# A nanobody against the helix and strand edge of TatB

The surface this nanobody covers on its target, the bacterial preprotein translocase subunit TatB, consists of one face of a helix and the neighboring strands and loop. It mixes acidic and basic side chains with nonpolar ones and exposed backbone. All structures and binding outcomes described here come from computational prediction, not from measurement.

Target sequence: MVTIDARGLSCPIPVLKTKQAVKNKEKDLEIISDNNASMENILKYLRAEGYNFAVTEVEDDYIIKAKG

Starting nanobody: QVQLVESGGGLVQTGDSLRLSCAASGRTSSIAQLGWFRQAPGKERELVAAIRRRGGTAYYADFAKGRFTISRDNAKNMLYLRMSSLKPEDTAVYYCAATEGIYDWDDIEKYAYWGQGTQVTVSS

Structure prediction before any mutation:
């Protein structure tokens, strides 16, 4: 499992880090996002790549768990 | 703990418009995602459109793009589907559904709450 902490990062860096992990064939991902727009963009990418995902809110953060 | 009740179905003609409504009650604050699904006779239930309760991001199946609009009113606990340019192939039972978490739009097994459905029939 790979954990990507994308909090405090501006568009498009959170999606690019997610893309890099997918290109490295990582099948079990955790991405931490601190805003709705970044979270939705990451989910759009993961859906396009065929990952299953679930998102949990922890305080003001989104914890995205994904499996390819 | 969440109840969903659809209304607004009926018999219409090709080219007509129709608005479906879904009233949510119970622990509605637990809802993260709402969707409309449909099932024609002999076919599997399929996603029409879905929307996040927070943020309002929406998704549409290809057949719905440009013709259908999903919306919600969180204050009234209502979900809507405005359907225009209706075709006979849109004939189906339409279901309102909801999740408690954020999941892929069409992950049907994650939709924990379902209405009884409302029939839409589009004649030629």
């Amino acid at each position: 499992m790979v954990t990507i902490d994308a909090r405090g990062l501006s568009c498009p860096i959170p999606v690019l880090k997610t893309k890099q992990a997918v290109k490295n064939k990582e099948k079990d991902l955790e991405i931490i996002s601190d805003n709705n727009a970044s979270m939705e963009n990451i989910l759009k990418y993961l859906r396009a790549e065929g990952y299953n995902f679930a998102v949990t809110e922890v305080e003001d953060d989104y914890i995205i768990k994904a499996k390819g | 703990q969440v109840q969903l009740v659809e209304s607004g179905g009926g018999l219409v003609q090709t080219g007509d418009s129709l608005r479906l409504s879904c009233a949510a009650s119970g622990r509605t604050s637990s809802i993260a995602q709402l969707g409309w699904f449909r099932q024609a006779p002999g076919k599997e239930r399929e996603l029409v459109a879905a929307i996040r309760r927070r943020g309002g991001t929406a998704y549409y199946a290809d057949f719905a793009k440009g013709r259908f609009t999903i919306s919600r009113d969180n204050a009234k606990n209502m979900l809507y589907l405005r359907m225009s340019s209706l075709k006979p192939e849109d004939t189906a039972v339409y279901y309102c559904a909801a999740t408690e978490g954020i999941y892929d739009w069409d992950d049907i097994e994650k939709y924990a709450y379902w209405g009884q459905g409302t029939q839409v029939t589009v004649s030629s």

Residues are numbered sequentially along each chain, not by an antibody scheme. The nanobody reaches the target with two loops, CDR2 and CDR3. Each mutant carries one replacement and is compared with the parent, meaning the best design so far.

## The helix face and the strand edge

T57K puts a long, positive side chain in CDR2, where the binder's Thr57 rests against Glu40 of the target helix. The mutant is predicted to be a poorer binder than the parent, and is set aside. Lys57 still touches Glu40 but forms no salt bridge with it. The binder's Arg52 already pairs with that glutamate, so a second positive charge may have little to add.

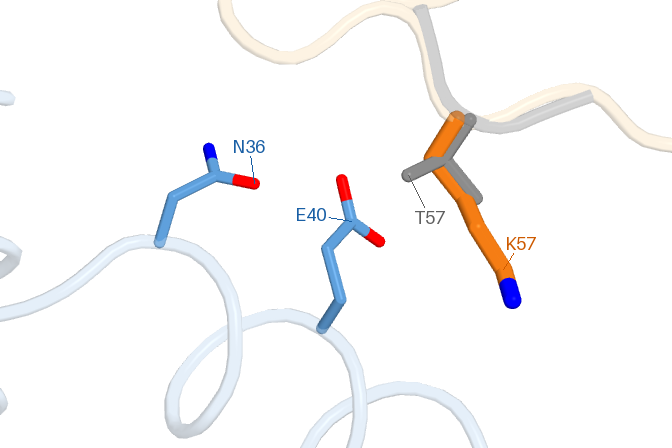
T57K beside target Asn36 and Glu40, with the old side chain in gray, the new one in orange and target residues in blue. Here and below, any dashes link polar atoms that lie close in one sampled model; only those that persist from model to model count as bonds in the text.

I102D changes CDR3 at Ile102, which packs against target Val55 and shares a backbone-to-backbone hydrogen bond with it. If this replacement goes ahead, the parent is expected to remain the better binder by far. The mutant has no reliable modelled placement on the target. Aspartate has the same backbone groups, but burying its charge against a valine would probably cost too much.

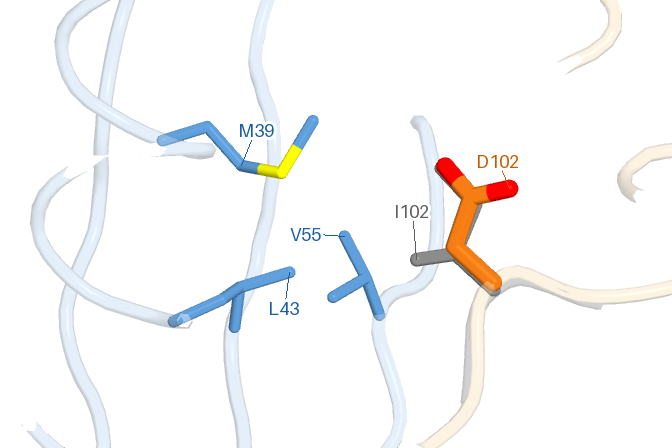
I102D laid onto the parent's pose, with target Met39, Leu43 and Val55.

Y59L removes the ring and hydroxyl of the binder's Tyr59, a CDR2 residue that lies against target Arg47 and hydrogen bonds to it. Predicted binding is looser than the parent's. Leu59 only grazes Arg47, and the binder's Asp104 also loses its packing and salt bridge with that arginine. The tyrosine may help hold Arg47 where the aspartate can reach it.

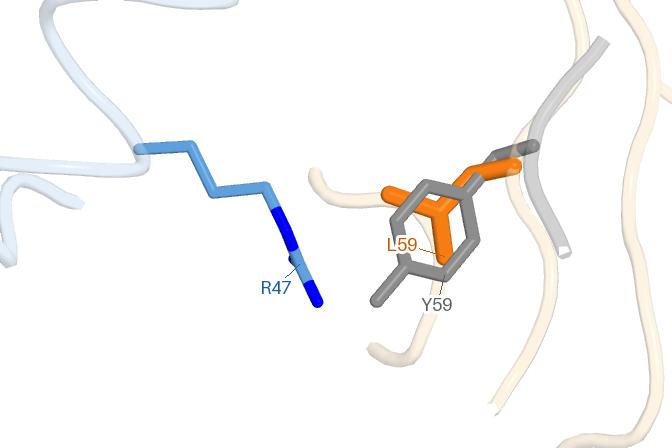
Y59L next to target Arg47.

## The helix around Glu40 and Arg47

R52I places a branched hydrocarbon in CDR2, where the binder's Arg52 packs on target Glu40 and forms a salt bridge with it. The predicted verdict is a severely impaired binder. Ile52 merely brushes Glu40 and Leu43. The binder's Thr57 gains a hydrogen bond to Glu40, while Asp104 stops packing on Arg47 and instead packs and hydrogen bonds with target Asn52. These new contacts apparently cannot make up for the missing charge pair.

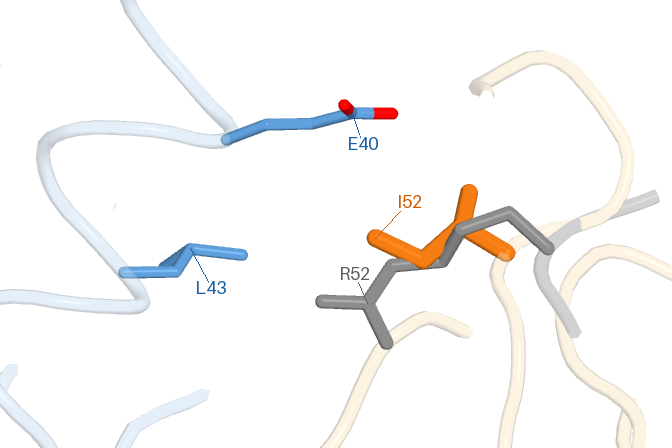
R52I with target Glu40 and Leu43.

R52H offers target Glu40 a polar ring in place of the same arginine. This mutant is computed to bind much more poorly than the parent, and no dependable complex emerges. Histidine is shorter than arginine and mostly uncharged at neutral pH, so it is unlikely to reproduce the salt bridge.

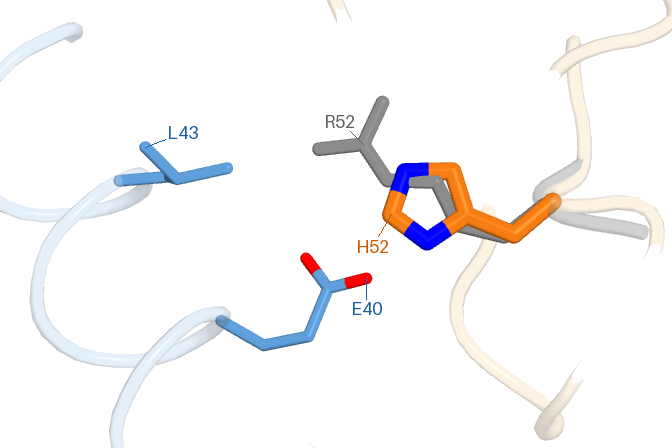
R52H overlaid on the parent's pose, near target Glu40 and Leu43.

R52W exchanges that partner of Glu40 for the largest aromatic side chain. With tryptophan here, the parent is expected to stay far ahead. The mutant's position on the target is uncertain. An indole offers a broad packing surface and one hydrogen bond donor, but no positive charge, which is probably what the glutamate needs.

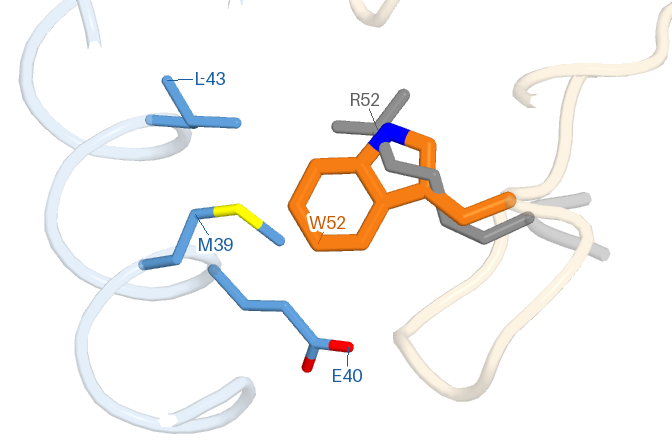
R52W among target Met39, Glu40 and Leu43.

D104M removes the charge from Asp104 in CDR3, which packs on target Arg47 and Phe53 and makes a salt bridge with Arg47. Binding is predicted to be much looser than the parent's, with no trustworthy pose. Methionine could in principle lie against the phenylalanine, but it cannot pair with the arginine. That suggests nonpolar contact alone is not enough here.

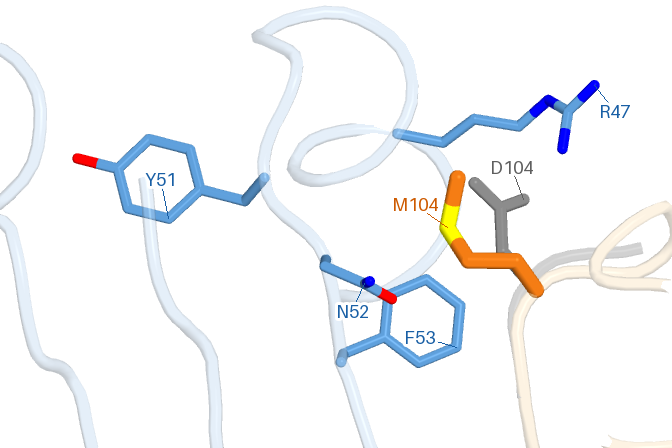
D104M with target Arg47, Tyr51, Asn52 and Phe53.

R52Y puts a phenol where the binder's arginine meets target Glu40. The computed verdict is a greatly impaired binder, whose docking is unresolved. Isoleucine, histidine, tryptophan and tyrosine differ widely in size and polarity, yet all fare badly at this position. Their shared lack of a long, positively charged side chain is the simplest explanation.

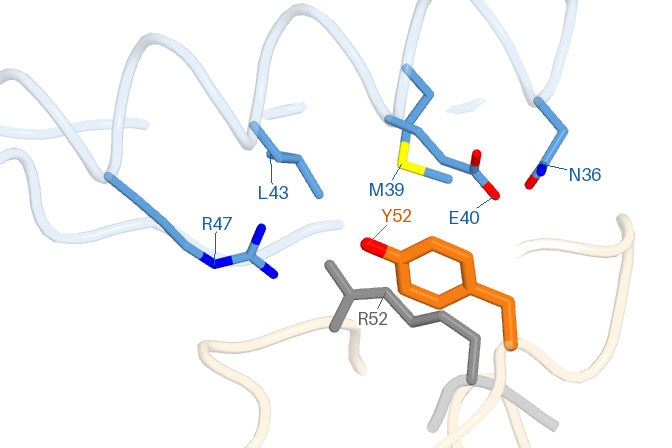
R52Y facing target Asn36, Met39, Glu40, Leu43 and Arg47.

## Contacts at Glu57, Arg47 and Val55

R54K keeps the charge of the binder's Arg54, a CDR2 residue that forms a salt bridge with target Glu57 and a hydrogen bond to target Tyr62. The mutant is predicted to bind about as well as the parent, which stays in place. Lys54 retains the salt bridge and gives up the hydrogen bond, suggesting that the charge pair matters more.

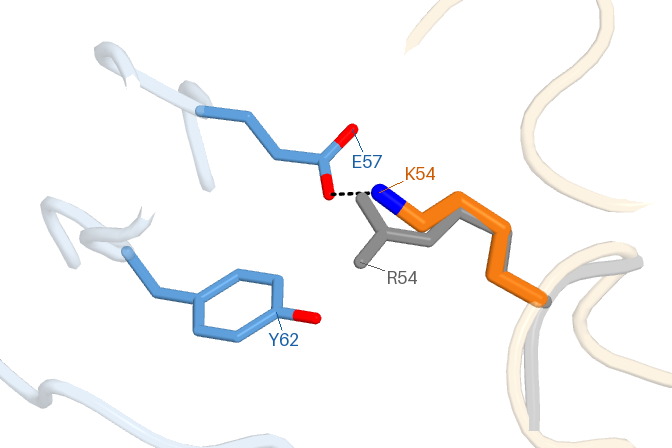
R54K with target Glu57 and Tyr62.

Y59K sets a positive charge where the binder's Tyr59 packs and hydrogen bonds against target Arg47. If it is adopted, the parent is expected to be the better binder. Lys59 finds no stable contact, and the binder's Trp105 loses its packing on Arg47. Elsewhere, Arg54 gains packing on target Glu57 and Tyr62 and a hydrogen bond to the backbone of target Glu59. Charge repulsion may contribute, but neutral leucine also does worse, so losing the tyrosine's support of Arg47 is the likelier common cause.

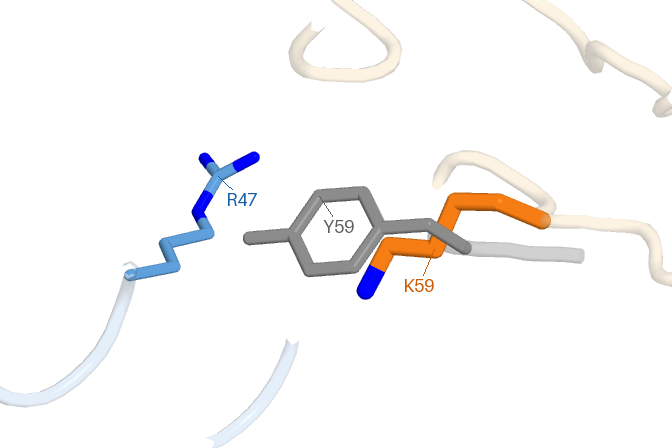
Y59K beside target Arg47.

I102W enlarges the binder's Ile102, the residue that meets target Val55 through both side chain and backbone. Modelled binding is far looser than the parent's, and the complex cannot be placed with confidence. Tryptophan is largely nonpolar, but its bulk may hold the two backbones apart. Together with the aspartate result, this suggests a site that selects for size as well as nonpolar character.

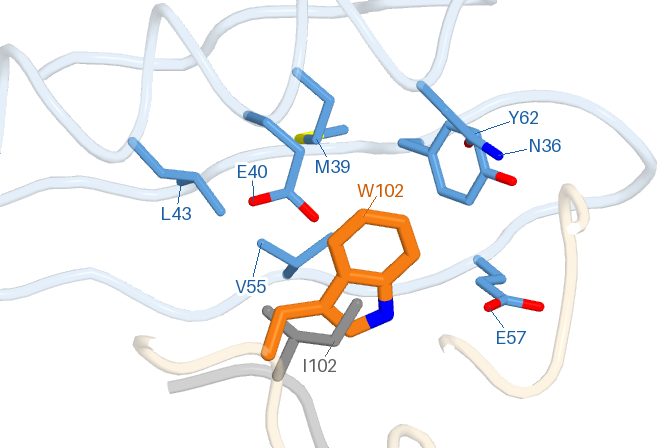
I102W surrounded by target Asn36, Met39, Glu40, Leu43, Val55, Glu57 and Tyr62.

R54Y brings a neutral ring to the position where the binder's Arg54 bonds with target Glu57 and Tyr62. The predicted verdict is a badly impaired binder, with no convincing pose. Lysine is tolerated here and tyrosine is not, which points to the positive charge facing Glu57 as the important feature.

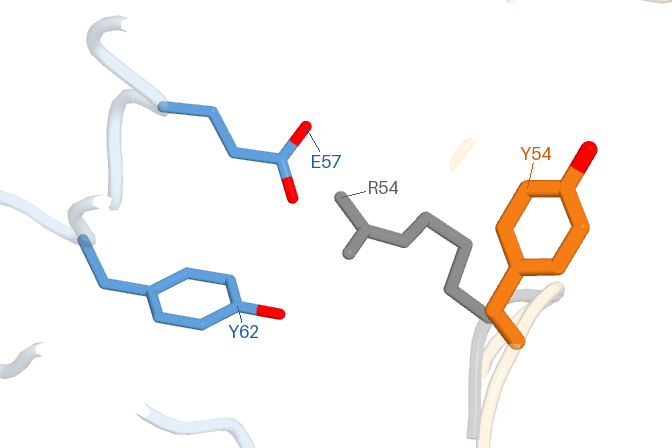
R54Y superimposed on the parent's pose, with target Glu57 and Tyr62.

## CDR3 from Arg47 along the strand

D104E lengthens by one methylene the binder's Asp104, which touches target Phe53 and pairs with Arg47. The mutant is predicted to be a much better binder, and it becomes the parent. Glu104 keeps the salt bridge and both packing contacts. The binder's Arg54 gains packing on target Glu57 and a hydrogen bond to the backbone of target Glu59, and Thr57 gains a hydrogen bond to Glu40. Meanwhile, the binder's Tyr59 and Trp105 lose their contacts with Arg47.

The extra reach may let the acid hold Arg47 with less help from its neighbors, while CDR2 settles more favorably. Some of the same new contacts also appear in poorer mutants, however, so they do not explain the gain by themselves.

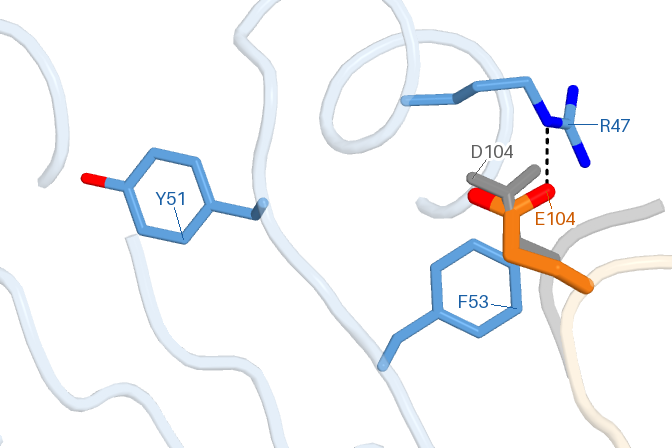
D104E with target Arg47, Tyr51 and Phe53.

Y103W, made on the parent carrying Glu104, widens the ring of the binder's Tyr103, which lies on target Ala54. Should it go ahead, the parent is expected to be much the better binder. No well-defined pose results. The larger ring may fit poorly against the strand or disturb the loop between Ile102 and Glu104, but the contacts do not settle the cause.

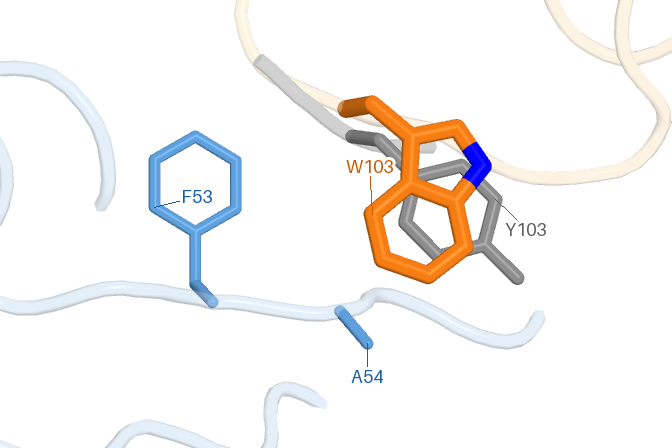
Y103W next to target Phe53 and Ala54.

G101E adds an acidic side chain at the binder's Gly101, which only skims target Val55. Predicted binding is tighter than the parent's, so this replacement is carried forward alongside D104E. Glu101 hydrogen bonds to target Thr56, although the binder's Ile102 loses a contact it had with Tyr62. The likely benefit is an added polar attachment to the strand, and replacing a flexible glycine may also steady the loop.

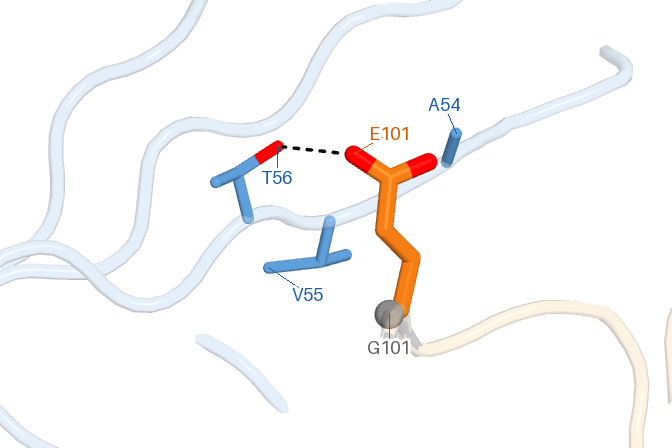
G101E alongside target Ala54, Val55 and Thr56.

D107E lengthens the binder's Asp107, a CDR3 residue with no persistent target contact. The computed verdict is an equivalent binder, and the parent is retained. Glu107 does not engage the target either. The same added methylene that matters at position 104 probably does little here because it has no partner within reach.

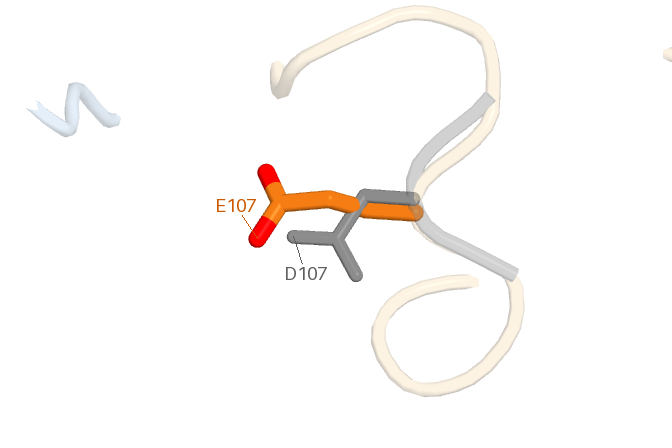
D107E, with no target residue near enough to be drawn.

## The whole interface

The best design carries G101E+D104E. It is predicted to bind far better than the starting nanobody, and its interface is modelled with confidence.

Final nanobody: QVQLVESGGGLVQTGDSLRLSCAASGRTSSIAQLGWFRQAPGKERELVAAIRRRGGTAYYADFAKGRFTISRDNAKNMLYLRMSSLKPEDTAVYYCAATEEIYEWDDIEKYAYWGQGTQVTVSS

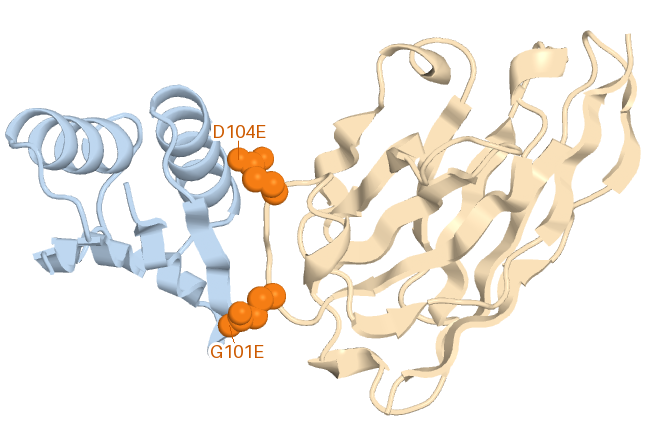
The final complex, with the target in pale blue, the binder in pale orange and the side chains changed by G101E+D104E as orange spheres.

The predictions favor a binder that answers three target charges. Glu40 calls for arginine at binder position 52, with Thr57 hydrogen bonding beside it. Target Glu57 calls for a positive side chain at position 54, where arginine and lysine perform alike in the starting design; the binder's Arg53 also pairs with this glutamate in the final model. Arg47 calls for an acid at position 104, preferably glutamate, which also packs on Phe53.

Along the strand, the predictions favor a compact nonpolar side chain at binder position 102, where isoleucine packs on target Met39 and Val55 and bonds to the Val55 backbone. They also favor Tyr103 over target Ala54, and Glu101 as a hydrogen bond partner for target Thr56.

They argue against neutral side chains at binder positions 52, 54 and 104, aspartate at 102, tryptophan at 102 or 103, and lysine at 57. Tyrosine is preferred to leucine or lysine at binder position 59, though that comparison is made only with Asp104 present, and Tyr59 no longer contacts the target in the final model.